# Fitting an antibody to a RelE/ParE toxin

How can one antibody satisfy both greasy helix side chains and loops crowded with charge? That is the problem posed by this site on a Paracoccus type II toxin-antitoxin system toxin of the RelE/ParE family. Every structure and binding verdict here comes from computation, with nothing measured.

Target, possibly one domain of the protein: MGHILSEPAEEDYLQLYIEGVALFGRRQAEAYLDRLDRVLDLIGDNPLLGAVRGHLPGAPRSHLAGSHVILWDVAPDGTAFILRIRHQREDWQG

Starting antibody Fv: VH: EVQLVQSGAEVKKPGASVKVSCKASGYTFTSHWMYWVRQAPGQGLEWIGEINPSDGITNFNEKFKSRATLTVDTSTSTAYLELSSLRSEDTAVYYCARYGKDDYWGQGTLVTVSS VL: DIQMTQSPSSLSASVGDRVTITCKASQNIFAELAWFQQKPGKAPKGLIRSALKLLSGVPSRFSGSGSGTDFTLTISSLQPEDFATYYCQQNFGHTSTFGQGTKVEIK

Predicted starting complex, target first:
């Protein structure tokens, strides 16, 4: 099993890198994304992990990585389909 | 305009509980986390905890976890902090605040705990 | 627990001075740091989020810098309305912590 980033989630990930490099330098941006990558791998290995967000459309699962929440669905074959990567407090739903 | 309006000052005896309300207006209440901060007289700011109004998930400063309860009523767009087993050192101004890209705080609620 | 240590605890300055306040985290919090101003009898007012992002309506003389564990708030030219207490706040992960505050007083 594993994970796949949706197109919106790929854009979320890319914007984290671009903004992080521009504001804080490559080293810090890469360190933060390494933390996200470790949690993405954990989700891919354990797709039923995390809290189900029944309030959100589609009732996706969620898990914190640093200060970002990863949202995903589980495909019929067990693959974790990553929907979004949003800042837990600044970008949460709005 | 976004507003956070808190309930009025409270005077309590040791061992009692207090419940402070924070009524939000001017935005979608469920779109932002709410957090609570207190400040004892002459002291700095102390983070108590936070709540996500969309699903009720909470996180707490470990110091308060056993005595603090955070709740929301989405039908009235109101957040609540309840603190039990009050002691004199809980005398403080209690603030609600909204997370986000902009900064909004309630006006503060003085809670006085005296024998 | 992530602890935040501000320095100095107080300072005296004159109008027009450049003021620097530092905040040190006990572990890497990346850029998850905010700065607040508080005047006596008032609620805190946010100045900066994400270490360096100035909030709406905050004068440009305020700036933030740093990442990782060491962070700085700078007031480039102190104004009379800037005499206040300043706090940093970390927001990394599930918890949050304020620094102990820095009081900026008139010299």
């Amino acid at each position: 099993m594993g994970h796949i980033l949706s197109e919106p989630a790929e854009e979320d990930y890319l914007q984290l890198y671009i903004e992080g490099v521009a504001l804080f330098g490559r080293r810090q941006a890469e360190a933060y994304l390494d933390r996200l990558d470790r949690v993405l791998d954990l989700i891919g290995d354990n797709p039923l992990l995390g809290a189900v967000r029944g309030h959100l459309p589609g009732a996706p699962r969620s898990h914190l990585a640093g200060s970002h929440v990863i949202l995903w669905d589980v495909a019929p074959d067990g693959t974790a389909f990553i929907l979004r990567i949003r800042h837990q407090r600044e970008d949460w739903q709005g | 305009e976004v507003q956070l309006v808190q309930s009025g000052a409270e005077v309590k005896k040791p061992g009692a509980s207090v419940k402070v309300s924070c009524k939000a207006s001017g935005y979608t209440f469920t779109s932002h986390w709410m957090y609570w901060v207190r400040q004892a007289p002459g002291q700095g700011l102390e983070w108590i905890g936070e709540i996500n109004p969309s699903d009720g998930i909470t996180n707490f400063n470990e110091k308060f976890k056993s005595r603090a309860t955070l709740t929301v009523d989405t039908s009235t767009s109101t957040a609540y902090l309840e603190l039990s087993s009050l002691r004199s050192e809980d005398t403080a101004v209690y603030y609600c605040a909204r997370y986000g890209k902009d900064d909004y705080w309630g006006q503060g609620t003085l809670v006085t705990v005296s024998s | 627990d992530i602890q935040m240590t501000q320095s100095p605890s107080s300072l005296s300055a004159s109008v027009g001075d450049r003021v620097t306040i530092t905040c040190k985290a006990s572990q890497n919090i990346f850029a998850e740091l905010a700065w607040f101003q508080q005047k006596p009898g008032k609620a805190p007012k946010g100045l900066i989020r994400s270490a360096l992002k100035l909030l709406s309506g905050v004068p440009s003389r305020f700036s933030g810098s740093g990442s990782g564990t060491d962070f700085t708030l700078t007031i480039s030219s102190l104004q009379p309305e800037d005499f206040a207490t300043y706090y940093c706040q970390q927001n990394f992960g599930h918890t949050s912590t304020f620094g102990q505050g820095t009081k900026v007083e008139i010299k």

Numbering runs sequentially along each chain. Antibody residues carry VH or VL, and all others belong to the target. Each variant is built on, and compared with, the best design so far.

## The rim of the site

Q: VL A31 rests against target F24. Does VL A31V leave binding intact?

A: Yes, predicted binding is essentially untouched. Valine keeps the F24 contact, and VH D55 now meets H55, without evident benefit. Alanine stays.

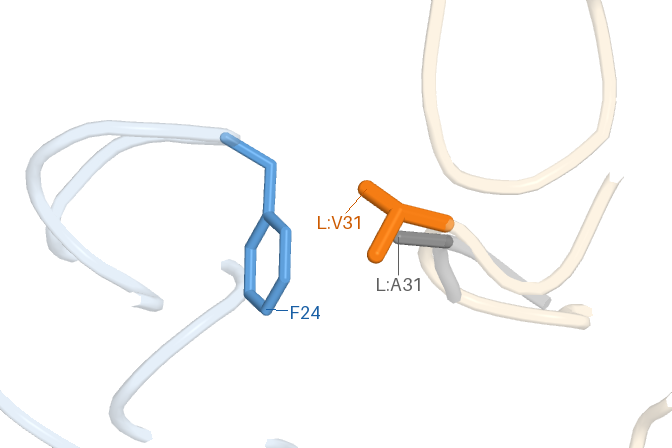
VL A31V beside target F24, with the old side chain gray, the new one orange and the target blue. These views use one predicted model apiece and draw its polar contacts as dashes; the text goes by what most predictions agree on, which may be fewer bonds.

Q: VH N52 grazes target W92, VL L52 lies against L23 and F24, and VL K53 pairs with E19. How would VH N52F, VL L52I and VL K53H together change engagement?

A: Predicted engagement weakens sharply, and no reliable pose emerges. Added bulk or a lost salt bridge could be responsible, but the swaps cannot be separated. All are dropped.

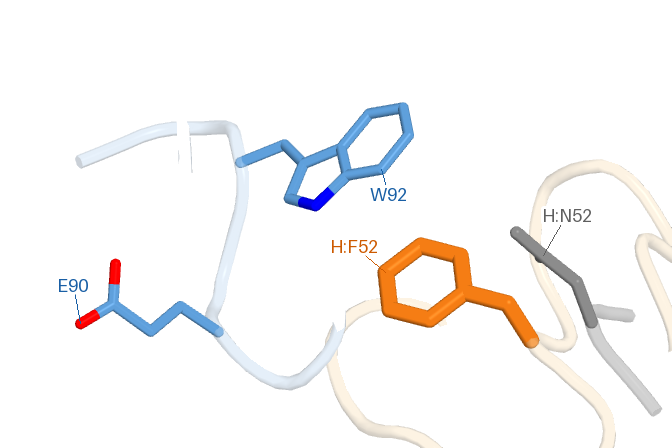
VH N52F with target E90 and W92.

Q: VH S31 brushes target W92 and G94. Is VH S31D likely to gain or lose affinity?

A: Likely neither. Aspartate only skims W92 and Q93, apparently finding no partner for its charge. Serine stays.

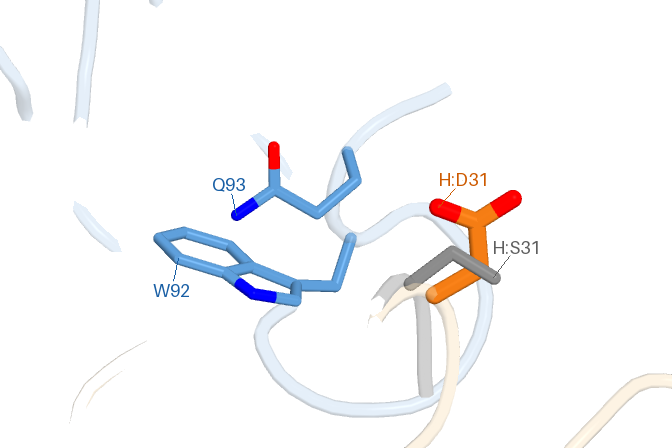
VH S31D with target W92 and Q93.

Q: VH D55 forms a salt bridge with target R53. Should I expect VH D55G to boost binding?

A: Yes, a boost is predicted, and the swap is kept. Glycine gives up the bridge and hardly reaches H55, yet VL F30 gains F24 and Q28, and VL A31 gains L23. Removing the side chain may let the antibody settle better against the helices.

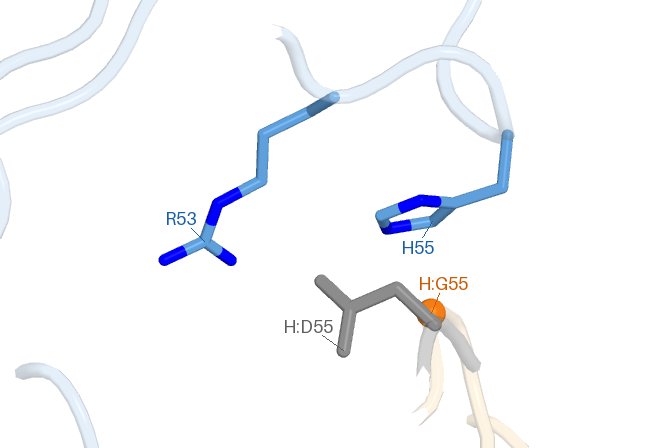
VH D55G with target R53 and H55.

## The VL loops and VH CDR-H2

Q: VL S50 now grazes target L23, VL N91 makes backbone hydrogen bonds to S67 and R89, and VL H94 leans on L64. Do VL S50K, VL N91F and VL H94A together leave binding intact?

A: Yes, and predicted binding improves. Lysine lies along L23, H87 and E90 and hydrogen bonds to H87. Phenylalanine keeps the backbone bonds and presses against R89, while alanine only brushes L64, Q88 and R89. Fuller packing plausibly helps, though no single swap can claim the gain. All three carry forward.

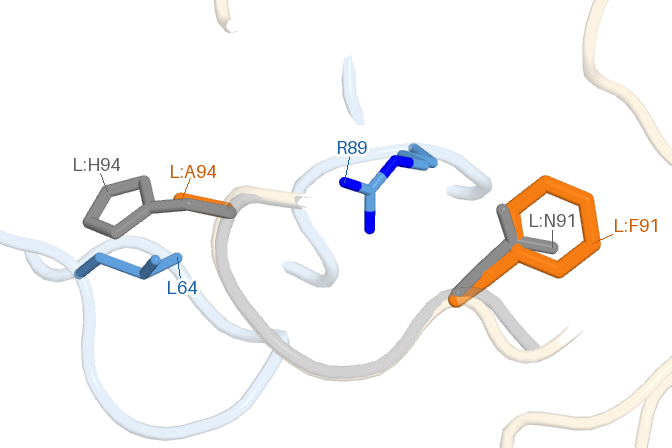
VL N91F and VL H94A with target L64 and R89.

Q: VL L52 touches target L23. How would VL L52I alone change engagement?

A: Predicted engagement is about the same. Isoleucine offers L23 a similar greasy surface, so it probably did not cause the earlier triple swap's decline by itself. Leucine stays.

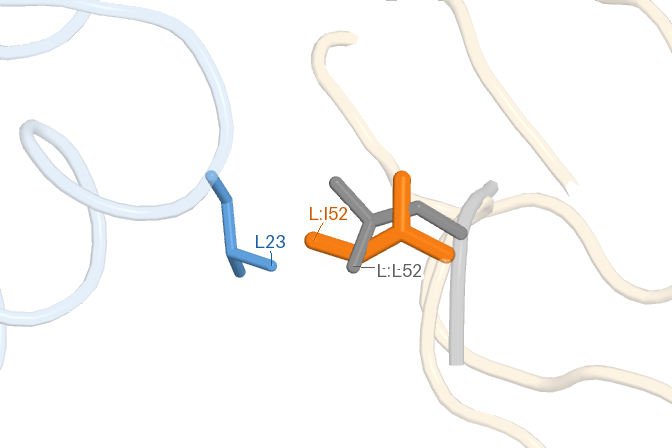
VL L52I with target L23.

Q: VL F91 lies against target R89, with backbone bonds to S67 and R89. Is VL F91Y likely to gain or lose affinity?

A: Likely to lose it. Tyrosine keeps those contacts, touches H87 and hydrogen bonds to E90, but VL E32 stops packing against H87. The hydroxyl may disturb its neighbours more than its new bond repays. Phenylalanine stays.

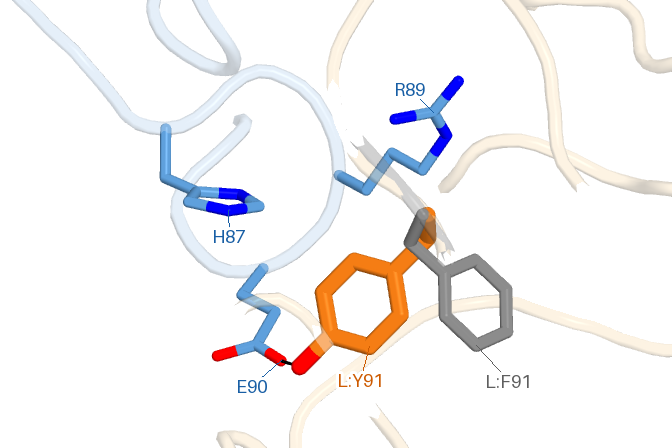
VL F91Y with target H87, R89 and E90.

Q: VH G55 hardly reaches target H55. Should I expect the reversal VH G55D to boost binding?

A: No, a decline is predicted, so glycine stays. Aspartate restores the R53 salt bridge and touches H55, and VH W33 gains Q88. These contacts do not explain the loss; perhaps the loop needs glycine's backbone freedom.

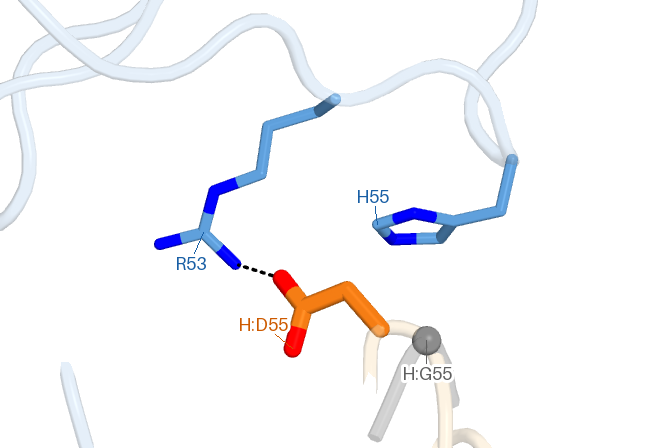
VH G55D with target R53 and H55.

Q: VL F92 sits against target R35 and G66. Does VL F92E leave binding intact?

A: No, it impairs predicted binding. Glutamate forms a salt bridge with R35 and a hydrogen bond to S67, while VL K50 loses L23. These polar links seem a poor trade for a ring's broad surface. The swap is dropped.

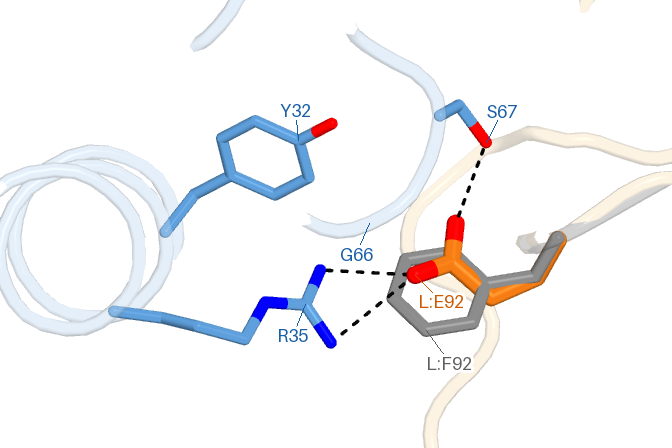
VL F92E with target Y32, R35, G66 and S67.

Q: VH G55 makes only glancing contact with target H55. How would VH G55L change engagement?

A: It weakens predicted engagement, although leucine reaches H55 and W92. Both an acidic and a greasy side chain now trail glycine, suggesting a need for space or flexibility. Glycine stays.

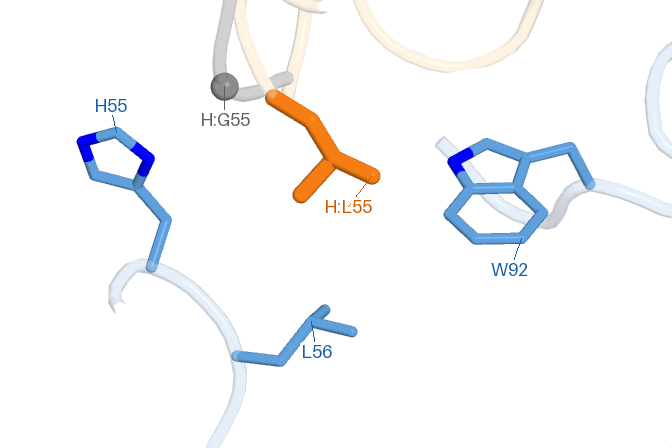
VH G55L with target H55, L56 and W92.

Q: VL E32 touches target S67 and H87 and hydrogen bonds to H87. Is VL E32D likely to gain or lose affinity?

A: Likely to lose it. The shorter aspartate bonds to S67 instead, and VL K50 also loses its bond to H87. Glutamate's reach appears to organize this polar cluster, and it stays.

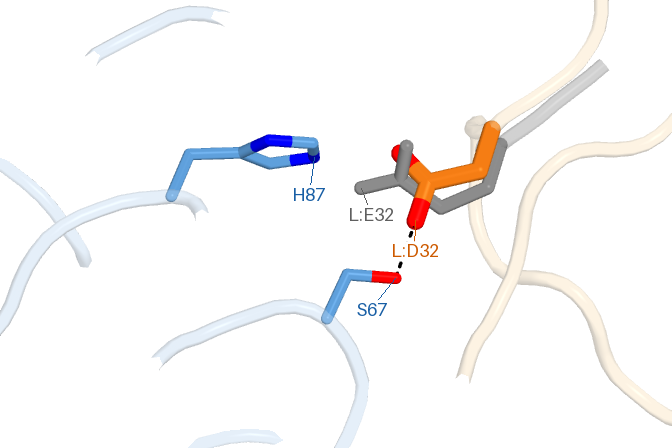
VL E32D with target S67 and H87.

Q: VH G55 skims target H55, and VL F92 covers R35 and G66. Should I expect VH G55K with VL F92Q to boost binding?

A: No, a steep decline is predicted. Lysine touches H55 and bonds to the V52 backbone, but brings positive charge near R53. Glutamine bonds to S67, while VL F91 and VL G93 lose their backbone bonds to it and VH I57 loses R53. Repulsion and the missing ring may both contribute. Neither swap is kept.

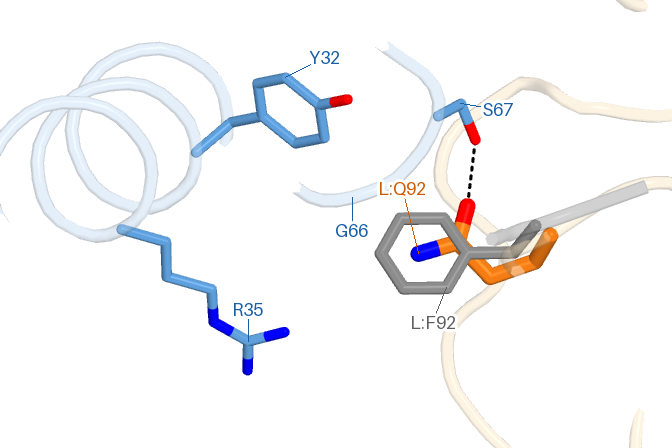
VL F92Q with target Y32, R35, G66 and S67.

## Around target R89 and the tail

Q: VH Y99 rests on target R89, and VL F92 on R35 and G66. Do VH Y99F and VL F92W together leave binding intact?

A: Yes, and predicted binding improves. Tryptophan extends the packing to Y32, while phenylalanine only grazes D91 and W92. VH H32 gains D91, VH Y35 gains R89, and VH N59 bonds to Q88, though VL R49 loses its E90 salt bridge. The larger ring or a resettled target tail could explain the gain. Both swaps carry forward.

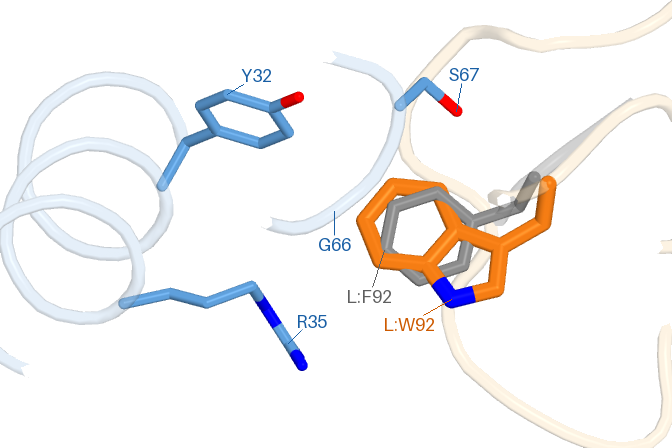
VL F92W with target Y32, R35, G66 and S67.

Q: VH Y35 touches target R89 and bonds to W92, VL R49 lies against W92, and VL F91 contacts both, with backbone bonds to S67 and R89. How would VH Y35D, VL R49Y and VL F91Q together change engagement?

A: Predicted engagement falls drastically, leaving no trustworthy pose. Stripping the rings around R89 and W92 is a plausible cause, but no swap is isolated. All are dropped.

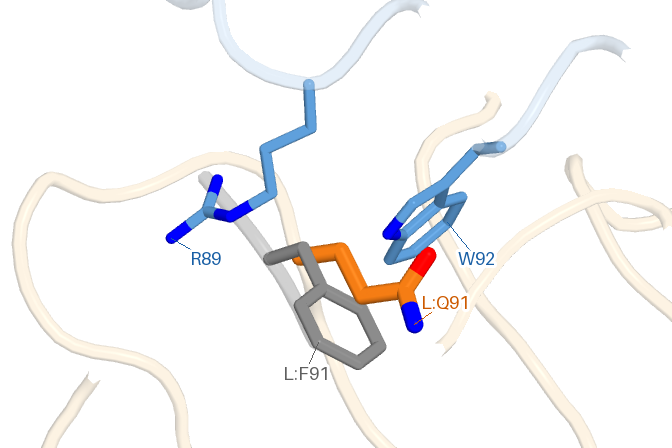
VL F91Q, laid onto the earlier design's pose, with target R89 and W92.

Q: VH E50 forms a salt bridge with target R89, and VL K53 with E19. Is VH E50F with VL K53W likely to gain or lose affinity?

A: Likely to lose a great deal, and the complex cannot be modelled with confidence. Each swap replaces a charge partner with a bulky ring, so either could be responsible. Neither is kept.

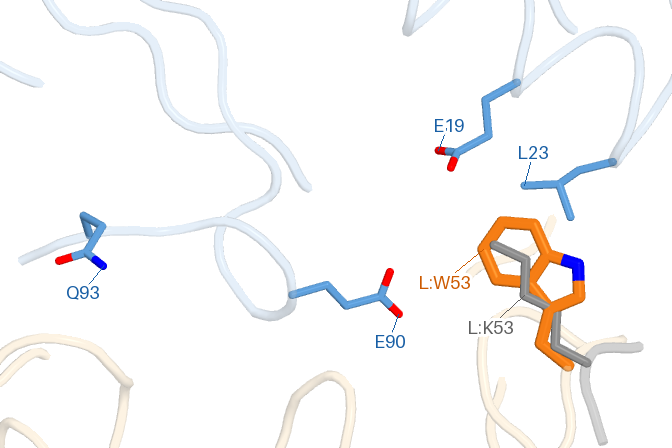
VL K53W with target E19, L23, E90 and Q93.

Q: VH N59 bonds to target Q88, VH G100 brushes D91 and W92, and VL F91 lies against R89 and W92, with backbone bonds to S67 and R89. Should I expect VH N59D, VH G100E and VL F91Y together to boost binding?

A: No, a large decline is predicted, with no dependable pose. Tyrosine was already unfavorable alone, and glutamate might repel D91, but their shares are unknown. All are dropped.

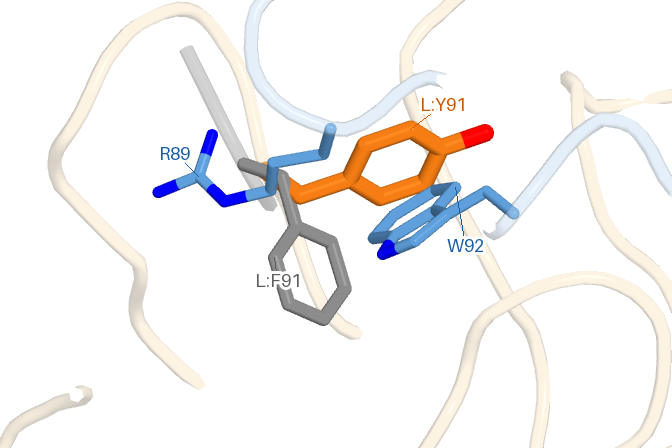
VL F91Y, laid onto the earlier design's pose, with target R89 and W92.

Q: VH G100 sits just within reach of target D91 and W92. Does VH G100S leave binding intact?

A: Yes, predicted binding essentially holds. Serine makes the same faint contacts, suggesting room for a small neutral side chain. Glycine stays.

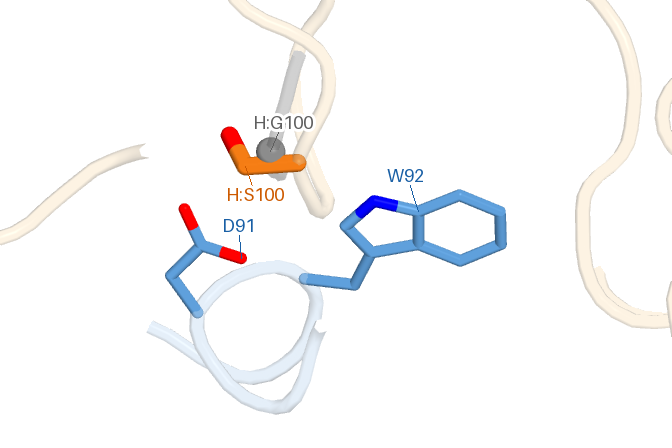
VH G100S with target D91 and W92.

## What the target wants

The best design overall carries VH D55G and VH Y99F with VL S50K, VL N91F, VL F92W and VL H94A. Its interface is modelled confidently, and its predicted binding is far better than the starting antibody's.

Final sequence: VH: EVQLVQSGAEVKKPGASVKVSCKASGYTFTSHWMYWVRQAPGQGLEWIGEINPSGGITNFNEKFKSRATLTVDTSTSTAYLELSSLRSEDTAVYYCARFGKDDYWGQGTLVTVSS VL: DIQMTQSPSSLSASVGDRVTITCKASQNIFAELAWFQQKPGKAPKGLIRKALKLLSGVPSRFSGSGSGTDFTLTISSLQPEDFATYYCQQFWGATSTFGQGTKVEIK

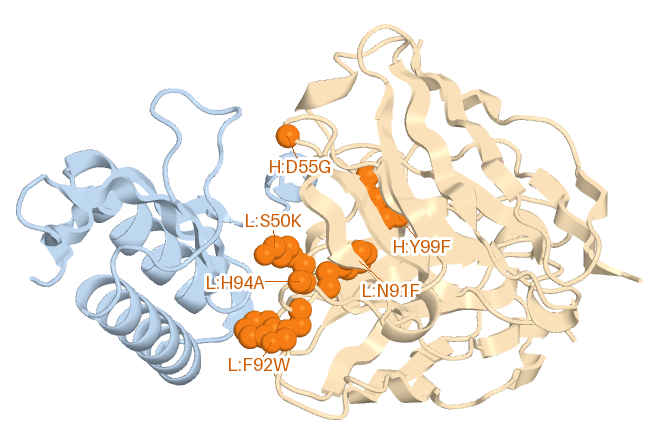
The final complex, target pale blue and antibody pale orange, with side chains that differ from the start as orange spheres.

The predictions favor surrounding target R89 with an acid at VH E50, rings at VH Y35 and VL F91, and backbone hydrogen bonds from VL CDR-L3. They favor a large aromatic at VL 92 against Y32, R35 and G66, and a full-length glutamate at VL 32 bonding to H87 alongside VL K50. Nonpolar VL F30, VL A31 and VL L52 cover the L23 and F24 patch, while VL K53 pairs with E19, though its value is not isolated.

Modest swaps at VH 31, VH 100, VL 31 and VL 52 appear neutral. The predictions favor glycine at VH 55 over every side chain tried, and argue against a hydroxyl on the VL 91 ring, a shorter acid at VL 32, or giving up the VL 92 ring for a salt bridge.